Designing a minibinder against a pentapeptide repeat protein

Near the end of a pentapeptide repeat protein from Pseudomonadota, a phenylalanine sits on a beta strand, offering a partner both an aromatic ring and a stretch of backbone. This protein is our target, and the starting design is an 87-residue minibinder that meets it with strands and a helix.

The target sequence: MQKISQGDLEANLAAQAQGEACDLSNADLSAILWNGLDLSGTTIALSLIRDAHFSAGQVLHGCCWIGNRIENCVFASISISKSEMLDCEFNGCAMEAMQLFRADLSGTLFSSCRFVDVDFSQATMIRVGFENCIFVQTRLTKDLLFTGTGDFVFSAGELVSPDR

The starting binder: QNVPWEIAITVDSEDIAEEVADVMAEEIESQLPDADVDVEVEEDEDDDEETYIGYIDIDSPNEEVKLSQDTLSEALEKGADVETRPR

Structure prediction before any mutation:
Amino acid sequence: MQKISQGDLEANLAAQAQGEACDLSNADLSAILWNGLDLSGTTIALSLIRDAHFSAGQVLHGCCWIGNRIENCVFASISISKSEMLDCEFNGCAMEAMQLFRADLSGTLFSSCRFVDVDFSQATMIRVGFENCIFVQTRLTKDLLFTGTGDFVFSAGELVSPDR
Amino acid sequence: QNVPWEIAITVDSEDIAEEVADVMAEEIESQLPDADVDVEVEEDEDDDEETYIGYIDIDSPNEEVKLSQDTLSEALEKGADVETRPR
């Protein structure tokens, strides 16, 4: 897996936006600063994304993300509508108020993830698996797989950090 | 001080709503013996189709409950959607 510089990533994204066949594959994207990037319609495959924070200023519509490892990332008030995130592994991620309309998450595994205000019935979820996840104000629907060990936690849930 | 909340099950059969909710309530009671856990099943009168909501109402100092993989998988296989709600 090859590390990709910020400049090389941004050049690739610009090329993809102009319709050029510049796919990101087998890339270590762990050093990338993602804030402010427009990721709509991008293709990223077999790559590592780590420690990223995606927020409402970013657009992930119509993406094609296949076989990626997404670790310790936060998706806050993000729409991935009409995107394909197939055969991905989300590990240690937090997802808040996601919009999933016509998304396809098939084959994806969520491990040790926390979901707040997420409606999975909006998406195609064939063979999507969960292990060791926390569900807060989150709708789970048929055709989901639960894998791994232990129990799944359901919470009354605070959408903001409580004052303890 | 307890914050009341619930797990809600939405399905198109009253019998399935009762069966699934009873199983979930039993699991919660076995892990939280001091919790007050109540089950109620109602028809969703705002839906043009026959839809039933099974409420598992939880009154406990714990803000988290656990459900086993088998319990969740069985509920979903029977066509139920599962979510948590503030009550």

Every structure here, and every verdict on whether binding rises, falls or holds steady, is computed rather than measured. Each mutant is built on the best design so far, called the baseline.

The first mutant changes binder Leu67 to Met and Gln69 to Arg. Leu67, on a strand, pairs its backbone with target Phe152 and rests on Phe154, our opening phenylalanine. Gln69, on the helix, touches target Phe146, Thr147 and Phe152. With these substitutions, the binder's predicted hold tightens, and both enter the baseline. Met67 keeps leucine's contacts, while Arg69 hydrogen-bonds to the target backbone at Phe130, Thr147, Thr149 and Gly150. Arginine's reach may help, though the two changes are not separated here.

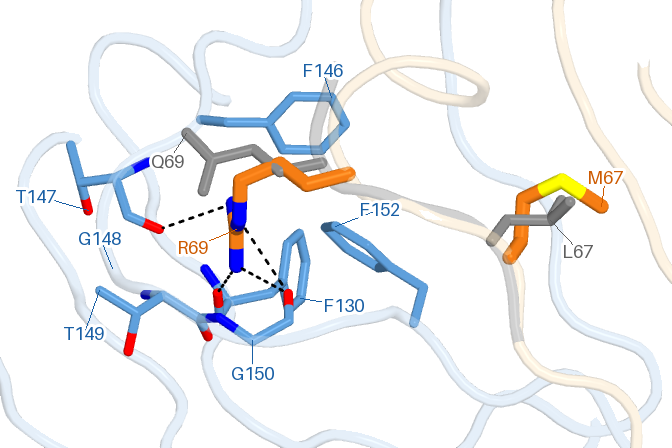
Leu67 to Met and Gln69 to Arg, with old side chains gray, new ones orange, and target residues, including Phe130 and Phe152, blue. Throughout, dashed lines are the polar contacts of just the one model drawn; a bond that most other predictions lack is treated as absent in the text.

Next come Glu83 to Leu and Pro86 to Ile, on another binder strand. Glu83 forms a salt bridge with target Arg139, and Pro86 touches target Gln137. The interface is expected to become far weaker. No reliable bound arrangement emerges, so the loss of the charge pair is only a possible cause.

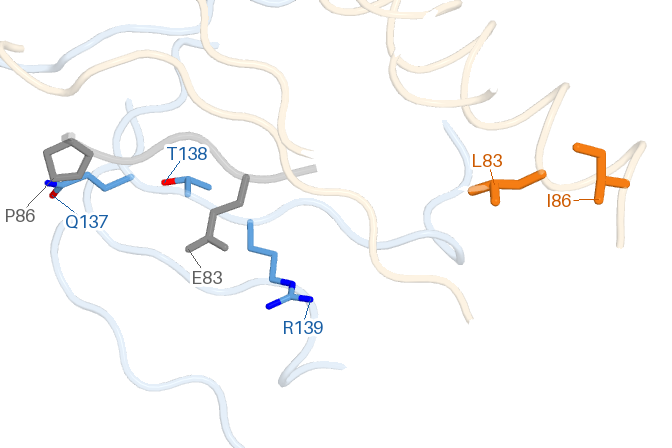
Glu83 to Leu and Pro86 to Ile, overlaid on the baseline pose near target Gln137 and Arg139.

Met67 to Phe and Arg69 to Thr revisit the binder residues facing target Phe154 and the loop around Gly150. This mutant is predicted to have a looser hold than the baseline. Phe67 keeps the same partners, while Thr69 touches target Phe146 and Phe152 but retains only the Gly150 hydrogen bond. Its shorter reach may contribute, as may the bulk of Phe67.

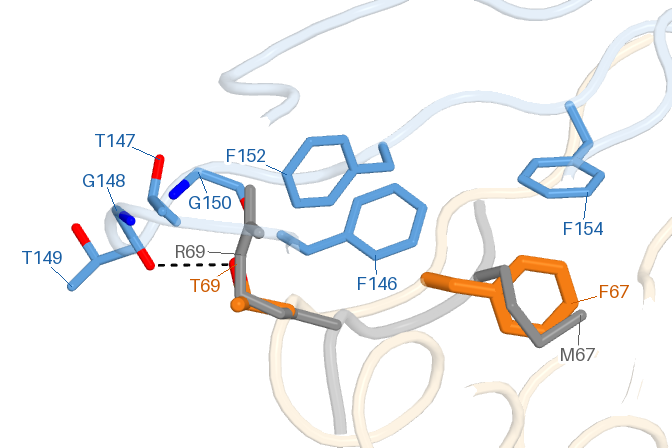
Met67 to Phe and Arg69 to Thr beside target Gly150, Phe152 and Phe154.

Glu64 to Gln alters a binder strand residue touching target Val153, and Leu76 to Phe alters a helix residue lying against target Lys142, Leu144 and Phe146. Together they are expected to be neutral for binding. Gln64 still touches Val153, and Phe76 adds target Leu140 and Thr141, but the salt bridge from binder Glu83 disappears. Extra contact need not mean a net gain.

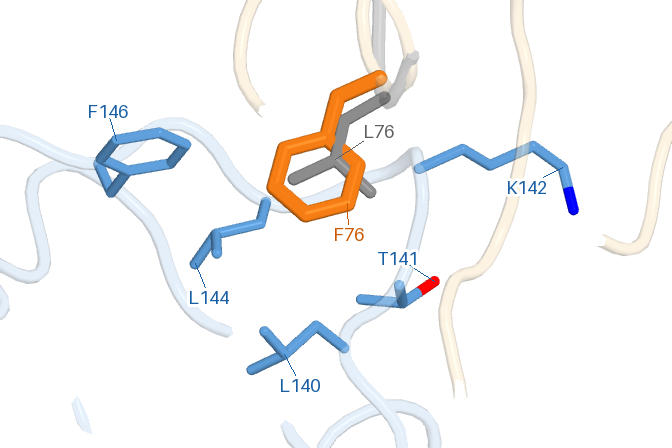
Leu76 to Phe among target Leu140, Leu144 and Phe146.

Glu63 to Arg changes a binder loop residue that touches target Leu159 and bonds through its backbone to Ser155 and Ala156. In terms of predicted binding, this is neither a gain nor a loss. Arg63 gains hydrogen bonds to target Gly157 and Glu158, while the Glu83 bridge drops out. The original bonds from its backbone persist and may matter most.

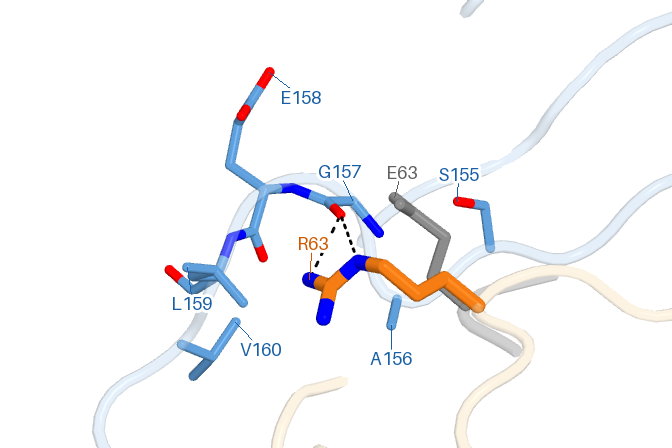
Glu63 to Arg near target Ser155, Ala156 and Glu158.

Binder Met67 to Glu is paired with Ser73 to Leu. The methionine lies on target Phe154, while the helix serine only grazes Phe146. The modelled hold loosens sharply, leaving no dependable pose. Burying a charge against an aromatic ring could be costly, although Leu73 may share the blame.

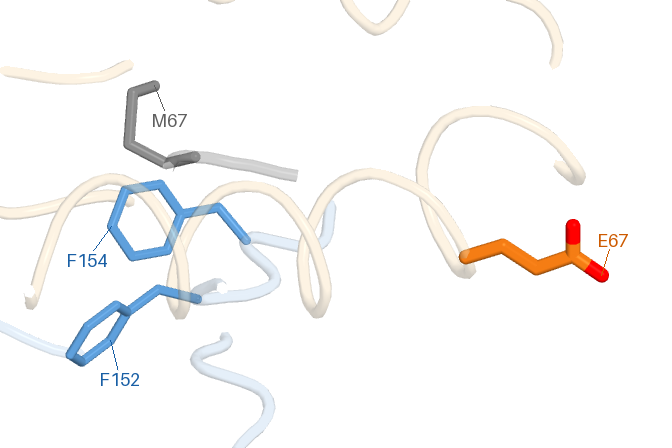
Met67 to Glu, overlaid on the baseline pose beside target Phe152 and Phe154.

Met67 to Lys puts the opposite charge by target Phe154, alongside Ser68 to Phe, at a binder loop position that brushes target Asp151. Under this pair, the computed interface becomes much weaker, and the binder cannot be placed with confidence. Both charged replacements fit a preference for nonpolar side chains at 67, but neither is tested alone.

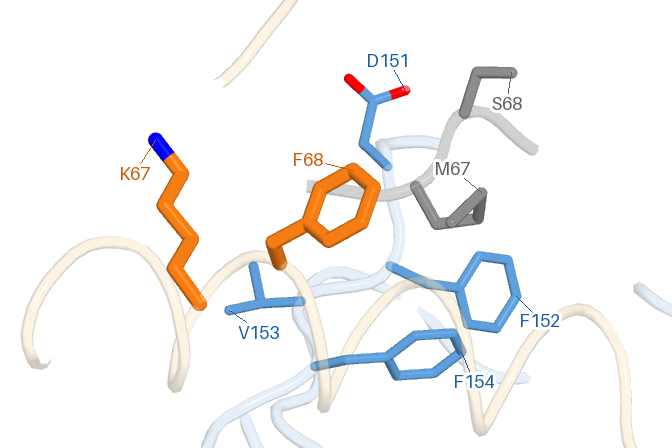
Met67 to Lys and Ser68 to Phe, overlaid on the baseline pose near target Asp151 and Phe154.

Glu63 to Tyr returns to the binder loop bonded to target Ser155 and Ala156. Its predicted binding is about the same as the baseline's. Tyr63 loses contact with target Leu159 but keeps those backbone bonds, again suggesting that the side chain matters little.

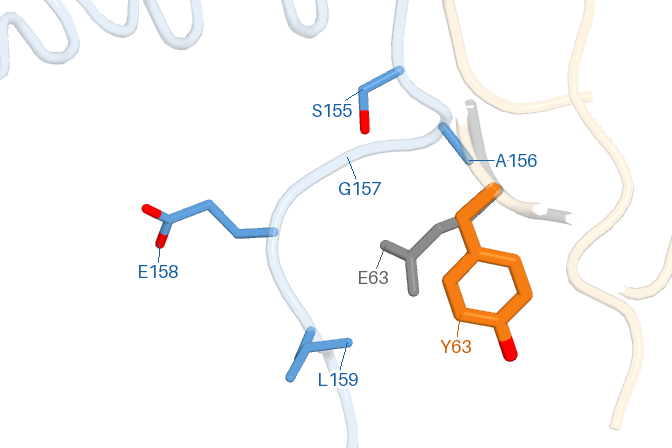
Glu63 to Tyr beside target Ser155, Ala156 and Leu159.

Glu83 to Asp shortens the binder's partner for target Arg139 by one carbon. This is expected to be detrimental to binding. Asp83 still touches the arginine and forms the salt bridge, so the contacts do not explain the loss.

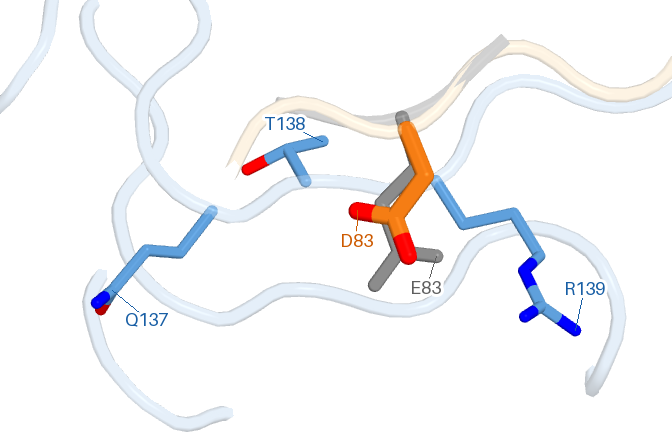
Glu83 to Asp beside target Arg139.

On the binder helix, Leu72 to Ile comes with Ser73 to Thr. Leu72 nestles among target Leu140, Phe146, Phe152 and Phe154, while Ser73 skims Phe146. For predicted binding, the pair is neither an advance nor a setback. Ile72 keeps only Phe152 and Phe154, and Thr73 makes no lasting contact. Covering those rings may be enough.

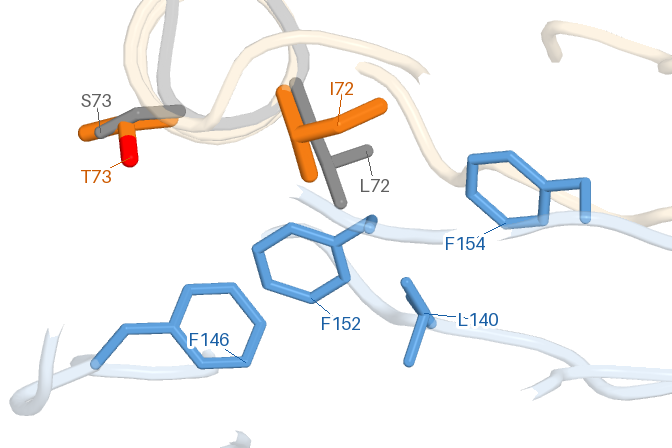
Leu72 to Ile and Ser73 to Thr near target Phe146, Phe152 and Phe154.

Another mutant combines binder Leu76 to Glu and Ala80 to Phe. Leu76 meets target Lys142, Leu144 and Phe146, while Ala80, in a loop, scarcely reaches Thr141 and Lys142. The predicted grip loosens greatly, with no trustworthy pose. A charge in a mostly greasy patch, a ring crowding the loop, or both could be responsible.

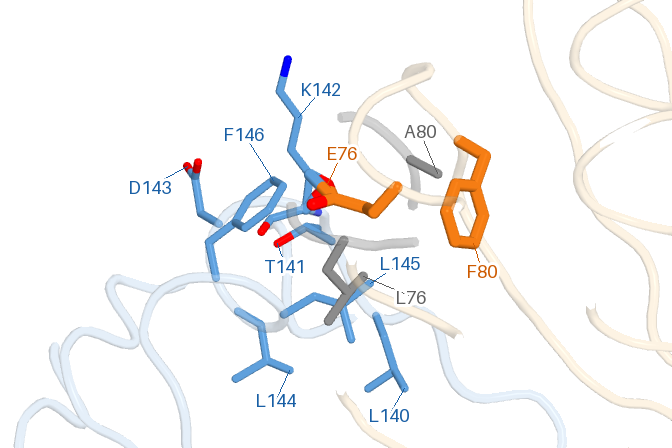
Leu76 to Glu and Ala80 to Phe near target Lys142, Leu144 and Phe146.

Lys66 to Phe replaces a binder strand residue making only glancing contact with target Asp151, Phe152 and Val153. The interface is expected to become far weaker. There is no reliable pose to inspect, and such sparse original contacts do not account for so large a drop.

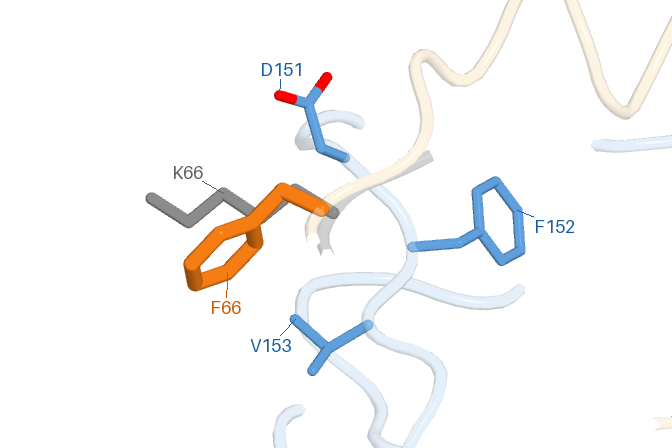
Lys66 to Phe, overlaid on the baseline pose beside target Asp151 and Val153.

Arg69 to Ser shortens the binder side chain bonded to target Phe130, Thr147, Thr149 and Gly150. The mutant's modelled grip is looser than the baseline's. Ser69 touches target Phe146 and Phe152 but makes none of those hydrogen bonds, suggesting that they help in this baseline.

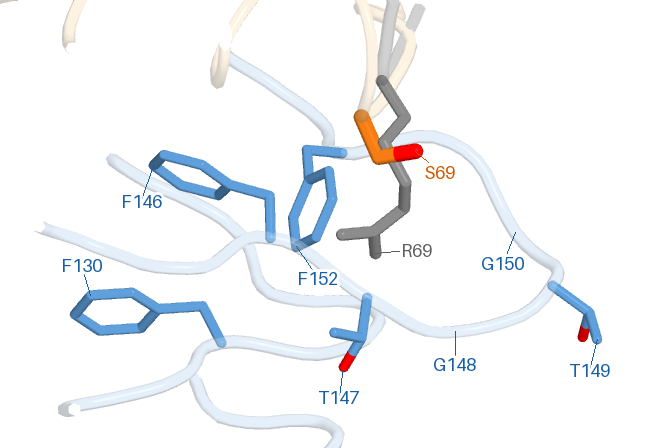
Arg69 to Ser near target Phe130, Phe146 and Phe152.

Binder Arg69 to Thr now accompanies Thr84 to Ile. Arg69 bonds to the target loop as before, while Thr84, on a strand, touches target Phe154 and hydrogen-bonds to the backbone of Phe135, Gln137 and Thr138. The pair is predicted to be beneficial for binding and joins the baseline. Thr69 touches target Phe146, and Ile84 keeps the backbone pairing and Phe154 contact while shedding threonine's side-chain bonds. A greasier neighbor for that ring may outweigh the loss of arginine, but Ile84 is never tested alone.

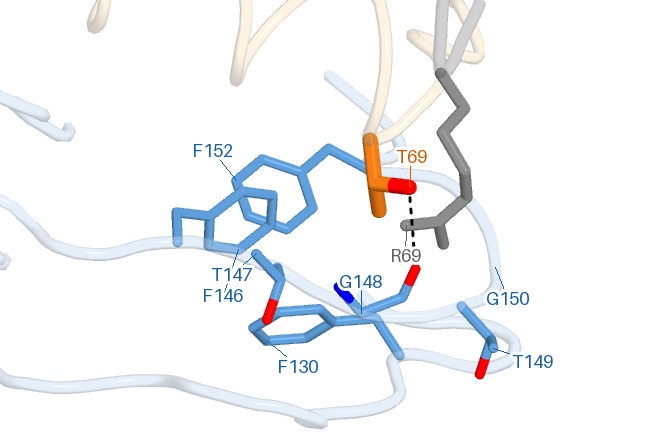
Arg69 to Thr near target Phe146, Gly150 and Phe152.

Leu76 to Trp enlarges the binder residue facing target Lys142, Leu144 and Phe146. In terms of predicted binding, it is a large step backward. Trp76 also reaches target Leu140 and Phe152, while binder Leu72 loses Leu140. Since phenylalanine appeared tolerable, the larger double ring may be too bulky, though the contacts alone do not show this.

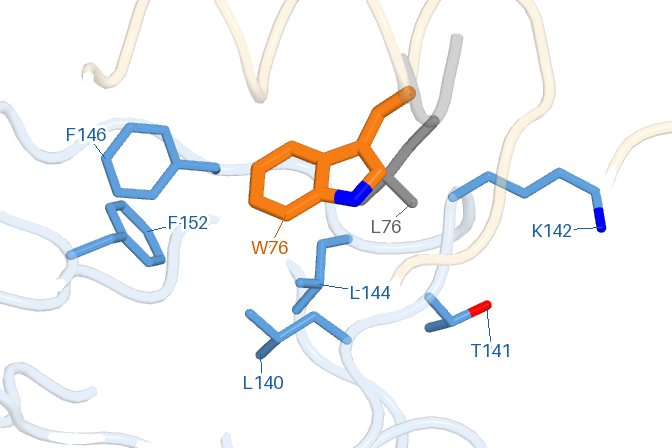
Leu76 to Trp among target Leu140, Phe146 and Phe152.

Leu76 to Met offers the same target trio, Lys142, Leu144 and Phe146, an unbranched side chain. The computed hold tightens greatly, and the substitution is kept. Met76 retains those contacts and adds target Thr141. Binder Leu72 loses Leu140 here too, so that loss is unlikely to explain tryptophan's result. Methionine's flexibility may simply allow a closer fit.

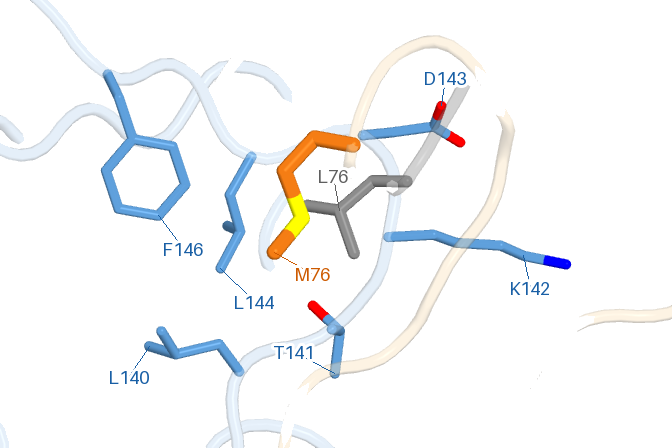
Leu76 to Met among target Thr141, Lys142, Leu144 and Phe146.

That mutant is the best overall, carrying Leu67 to Met, Gln69 to Thr, Leu76 to Met and Thr84 to Ile. It is predicted to bind far better than the start, with a confidently modelled interface.

The final binder: QNVPWEIAITVDSEDIAEEVADVMAEEIESQLPDADVDVEVEEDEDDDEETYIGYIDIDSPNEEVKMSTDTLSEAMEKGADVEIRPR

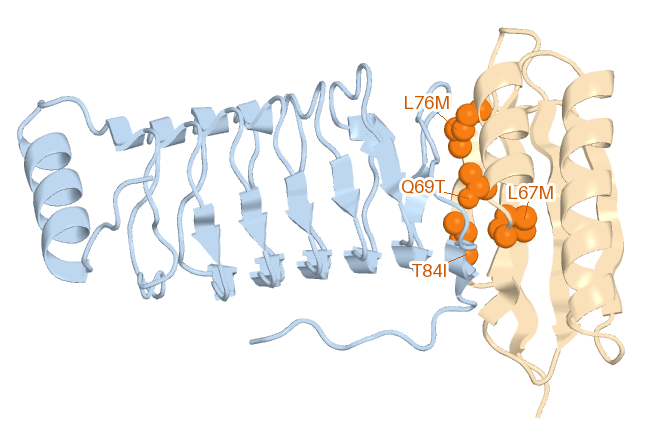
The final complex, with the target pale blue, the binder pale orange and side chains that differ from the start as orange spheres.

For this target, the predictions favor two paired strands flanking a nonpolar center. Binder Val65 and Met67 pair with the backbone of target Phe154 and Phe152, while binder Val82 and Ile84 pair with target Leu140 and Thr138. Binder Trp5, Ile7, Met67, Leu72 and Ile84 give Phe154 hydrophobic cover, and flexible methionine at 76 brings the clearest single gain. At binder position 69, arginine beats serine, yet threonine serves well alongside Ile84, while position 63 accepts varied side chains. The predictions also favor keeping binder Lys66 and Glu83, avoiding tryptophan at 76 and, on the less certain evidence of paired substitutions, keeping charges away from 67 and 76.